The target was a LAGLIDADG domain-containing homing endonuclease protein from Thermoprotei.

Target sequence: MESGCVGGDIAIGYVVGFIDAEASFSVSIKYQRGYGLRLDPVFSISQLNREPLEIIHGVINAGRIIKKPGQKHLYLYIVDNIKELTECLIPFLDRYRHLLHSKGKAYSLFREIVISLSKGVHREREGMRRLVVLAYELSHVNPKSHRKRPIEEVLKLLDYDSVLSS

Starting minibinder sequence: SLFSEVIQIFEATKDLMKAIAKRIDGASEELKREWRKLKRELKELFRRFADIDPSDDKAYREVKKELKEIHRKFRDLLVDVPEEEQ

All structures and outcomes were computed rather than measured, with effects on binding inferred from the interfaces of predicted complexes.

The first design changed binder aspartate 53 to tryptophan and ranked worse than the starting sequence, which remained the reference. From a binder loop, Asp53 had formed a salt bridge with target Lys148. Tryptophan could not supply that charge, a plausible cause of the decline, although the variant could not be placed reliably on the target.

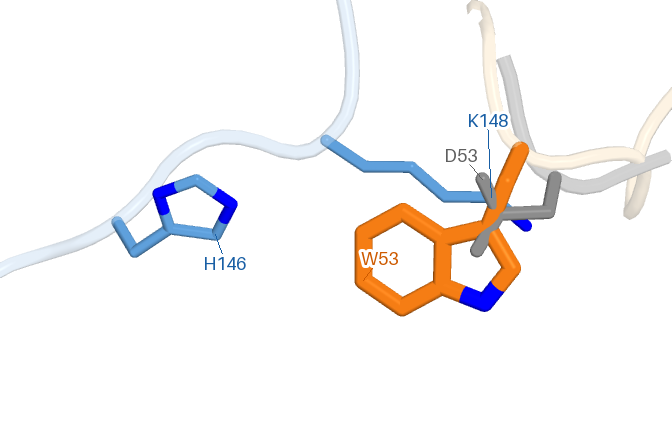
Binder aspartate 53 (gray) to tryptophan (orange), with target His146 and Lys148 (blue). These views use one predicted model apiece and draw its polar contacts as dashes; the text counts only contacts that most of the models share.

Changing proline 54 to arginine, in the same loop, left the ranking about level. The proline had rested against target Lys148 and Arg149, whereas the arginine lay against Arg149, Pro150 and Glu153 and formed a salt bridge with the glutamate. The new charge pair may only have offset the loss of proline's packing and rigidity. The replacement was not kept.

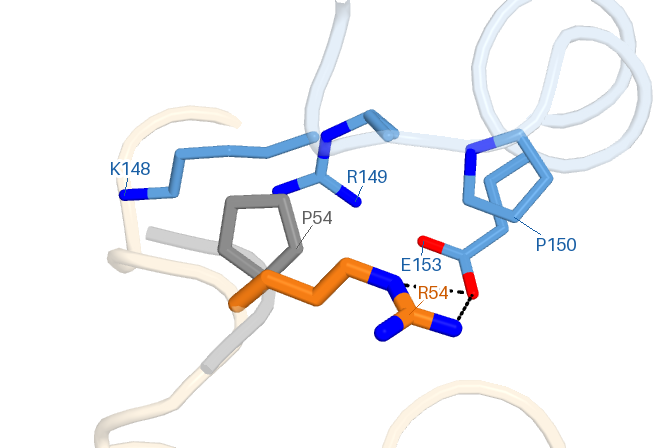
Binder proline 54 to arginine, with target Lys148, Arg149, Pro150 and Glu153.

In the binder's first helix, isoleucine 7 to tyrosine had a large positive predicted effect. Isoleucine had touched only target Tyr160, while tyrosine also packed against Lys156 and hydrogen-bonded to its backbone. Nearby, binder Phe10 and Lys14 settled against target Tyr160, which lost its hydrogen bond to binder Glu11 and gained one to the Phe10 backbone. A longer aromatic side chain with a polar tip apparently seated the two helices together more closely. This design became the reference.

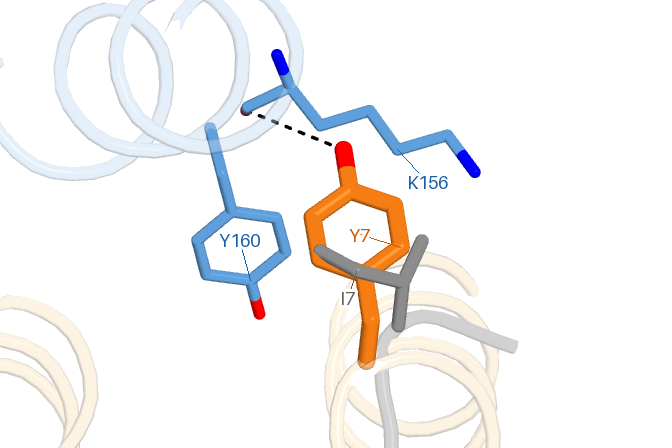
Binder isoleucine 7 to tyrosine, with target Lys156 and Tyr160.

Phenylalanine 3 to methionine, a turn earlier in that helix, ranked far worse and was dropped. The ring had lain against target Glu153, Lys156 and Leu157, and the variant had no dependable docking arrangement. Methionine is also hydrophobic, so the ring's shape and rigidity probably mattered.

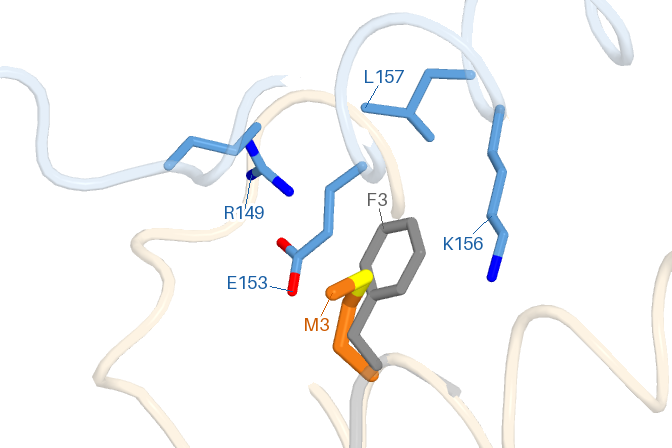
Binder phenylalanine 3 to methionine, overlaid on the earlier design's pose, with target Arg149, Glu153, Lys156 and Leu157.

In the binder's second helix, the predicted effect of phenylalanine 49 to leucine was strongly negative. Phe49 had packed against target Leu157, and the smaller leucine may have left that hydrophobic side chain poorly covered. The modelled complex was too uncertain to confirm this. Phe49 stayed.

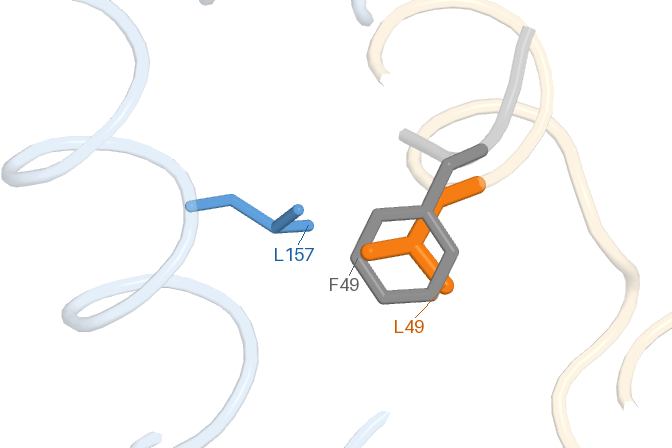
Binder phenylalanine 49 to leucine, with target Leu157.

The design changing binder phenylalanine 3 to tyrosine ranked far below the reference and was set aside. The binder docked differently, and Tyr3 made no lasting contact with the target. An aromatic ring alone was therefore insufficient, perhaps because the site formed by target Glu153, Lys156 and Leu157 could not accommodate an added hydroxyl.

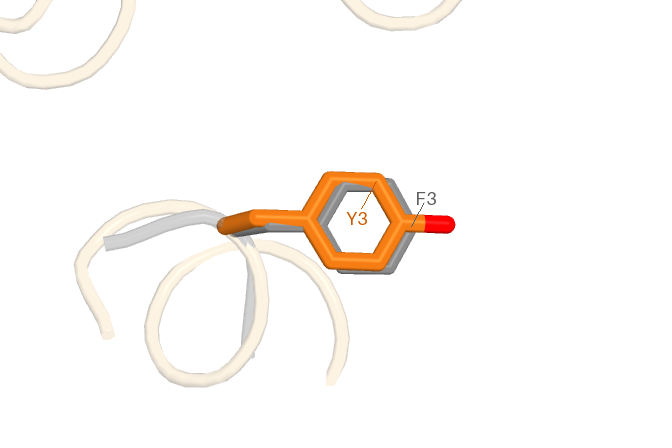
Binder phenylalanine 3 to tyrosine, with the old binder overlaid on the variant's pose and no target residue near enough to draw.

Binder phenylalanine 3 to lysine also ranked far worse and was discarded. Although lysine could in principle have paired with target Glu153, no trustworthy binding mode emerged. A flexible, charged chain was presumably a poor substitute for the ring against target Leu157.

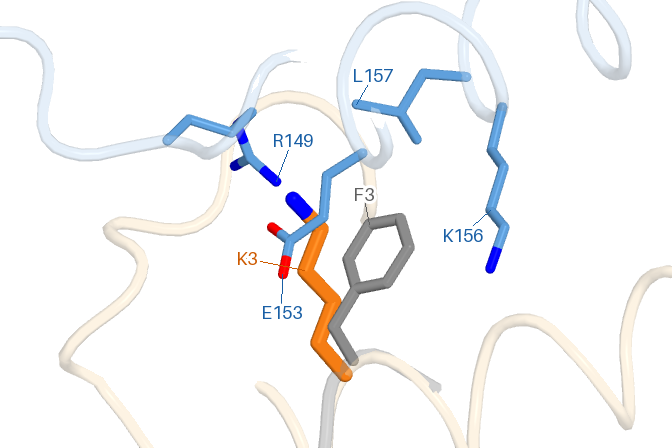
Binder phenylalanine 3 to lysine, overlaid on the earlier design's pose, with target Arg149, Glu153, Lys156 and Leu157.

With binder phenylalanine 3 to aspartate, the predicted effect was again large and negative, and the binder's placement was uncertain. Aspartate offered little nonpolar surface to replace the ring's packing and may have been repelled by target Glu153. The reference kept Phe3.

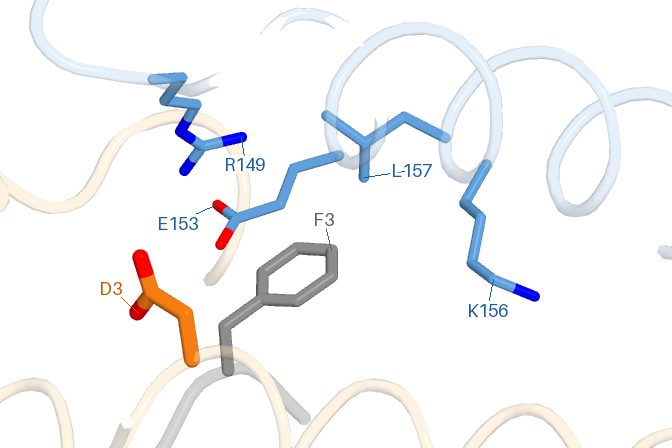
Binder phenylalanine 3 to aspartate, with target Arg149, Glu153, Lys156 and Leu157.

Changing phenylalanine 46 to histidine in the binder's second helix lowered the ranking sharply. Phe46 had sat among target Tyr31, Leu157, Tyr160, Asp161 and Leu164. The variant's contacts could not be established, but a smaller, more polar ring likely suited this mostly hydrophobic site poorly. It was not carried forward.

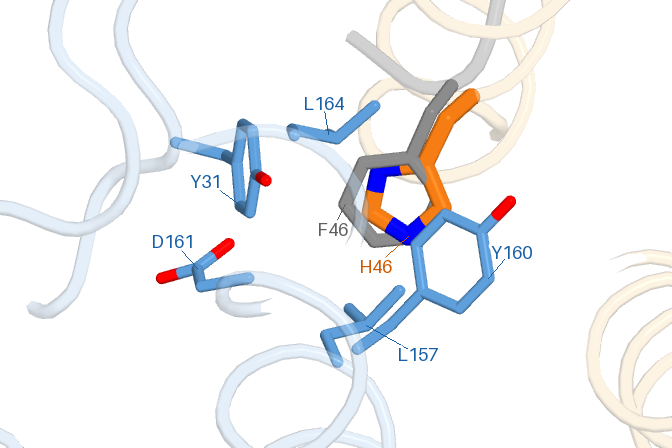
Binder phenylalanine 46 to histidine, with target Tyr31, Leu157, Tyr160, Asp161 and Leu164.

At the next binder position, arginine 47 to aspartate ranked better and became the reference. Arginine had leaned on target Tyr31 and formed a salt bridge with Asp161. Aspartate kept the Tyr31 contact, touched target Arg33, and hydrogen-bonded to Tyr31 and the Gly34 backbone. It also put a negative charge near Asp161, but binder Lys43 took over that salt bridge and packed against target Leu164. These gains seemingly outweighed the repulsion.

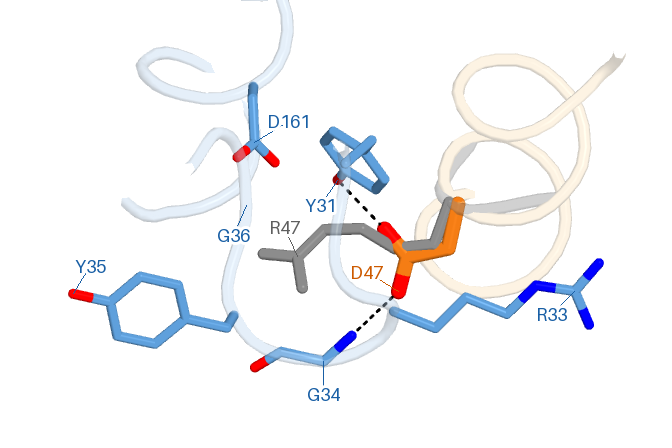
Binder arginine 47 to aspartate, with target Tyr31, Arg33, Gly34, Tyr35, Gly36 and Asp161.

Aspartate 51 to methionine, at the end of the same helix, had a positive predicted effect. A salt bridge with target Arg33 gave way to packing against both Arg33 and Tyr31, suggesting that nonpolar contact was worth more here than the charge pair. Met51 joined Tyr7 and Asp47 in the reference.

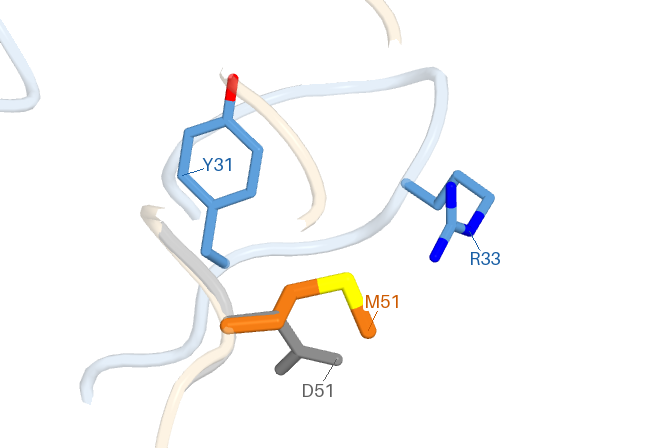
Binder aspartate 51 to methionine, with target Tyr31 and Arg33.

Against that reference, binder phenylalanine 46 to methionine ranked far worse and was rejected. Without the ring between target Tyr31 and the helix bearing Leu157 and Tyr160, the prediction gave no reliable complex. Together with the histidine result, this suggested a need for a side chain both aromatic and nonpolar.

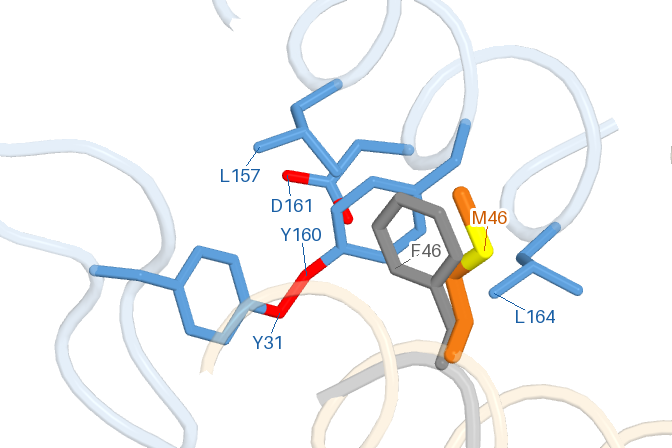
Binder phenylalanine 46 to methionine, with target Tyr31, Leu157, Tyr160, Asp161 and Leu164.

Lysine 43 to arginine, in the binder's second helix, ranked better. Arginine preserved the lysine's hydrogen bond to target Tyr31, salt bridge with Asp161 and contact with Leu164, and added hydrogen bonds to Ser165 and the Asp161 backbone. Its broad guanidinium group probably explained the gain, despite the loss of the bond between binder Asp47 and target Gly34. The replacement entered the reference.

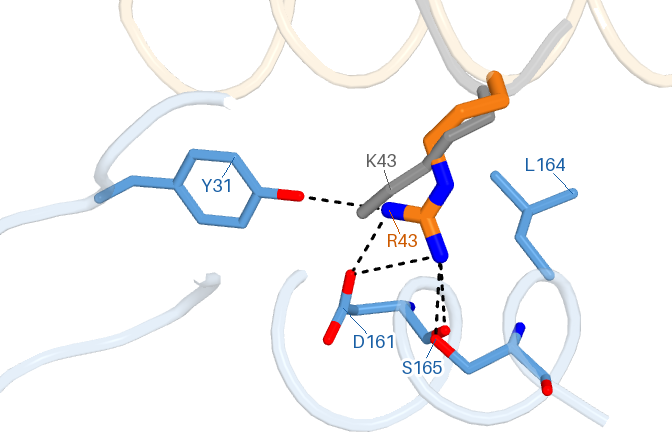
Binder lysine 43 to arginine, with target Tyr31, Asp161, Leu164 and Ser165.

Binder phenylalanine 3 to aspartate, repeated on the updated reference, had a strongly negative predicted effect and was not retained. Asp3 only grazed target Glu153 and no longer reached Lys156 or Leu157. Binder Tyr7 gained hydrogen bonds to target Glu153 and Tyr160 but lost its bond to Lys156, and binder Phe10 lost its bond to Tyr160. The improved second helix evidently could not compensate for the missing ring.

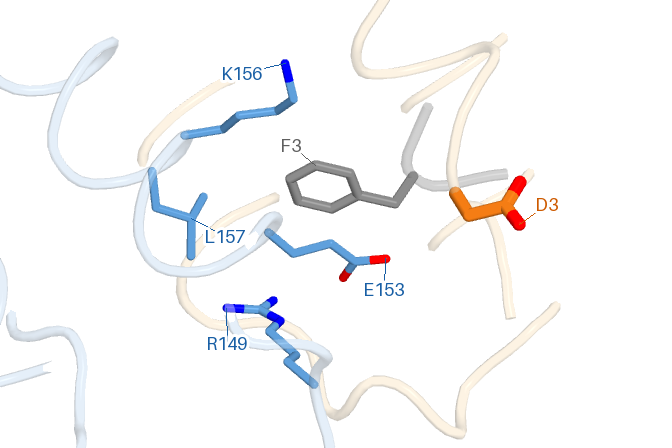
Binder phenylalanine 3 to aspartate, with target Arg149, Glu153, Lys156 and Leu157.

Alanine 50 to leucine, in the binder's second helix, ranked worse, so alanine stayed. Leucine kept the contacts with target Tyr31 and Leu157 and also reached Leu37. However, binder Arg43 lost its hydrogen bonds to target Tyr31 and the Asp161 backbone, and binder Phe46 separated from Tyr31. The extra bulk appeared to disturb its neighbors' fit.

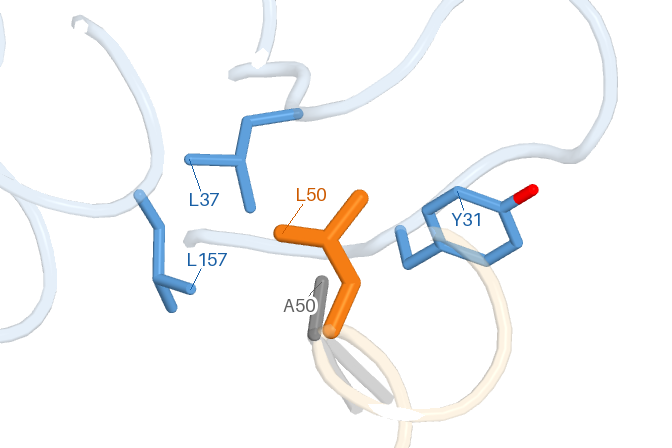
Binder alanine 50 to leucine, with target Tyr31, Leu37 and Leu157.

The best design overall combined isoleucine 7 to tyrosine, lysine 43 to arginine, arginine 47 to aspartate and aspartate 51 to methionine. It ranked far better than the start, and its interface was predicted with confidence.

Final sequence: SLFSEVYQIFEATKDLMKAIAKRIDGASEELKREWRKLKRELRELFDRFAMIDPSDDKAYREVKKELKEIHRKFRDLLVDVPEEEQ

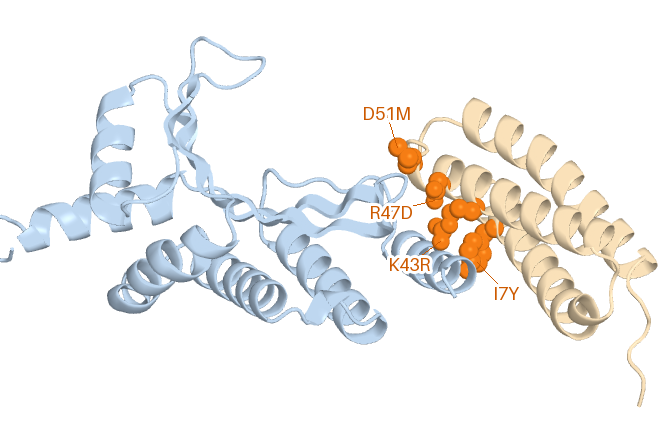
The whole final complex, with the target pale blue, the binder pale orange and the side chains that differ from the start as orange spheres.

The predictions favored a binder that laid aromatic side chains along the target helix from Glu153 to Ser165. Binder Phe3, Phe46 and Phe49 surrounded target Leu157 and tolerated none of the replacements tried, while tyrosine at binder position 7 added packing and a hydrogen bond to the target backbone. Around target Tyr31, the preferred binder residues were arginine at 43 to pair with target Asp161, a hydrogen-bonding aspartate at 47, a small alanine at 50 and a nonpolar methionine at 51. In the binder loop, position 54 accepted proline or arginine, and Asp53 was best left paired with target Lys148. The predictions argued against extra bulk at 50 or 53, and most strongly against exchanging those phenylalanines for smaller, more flexible or more polar side chains.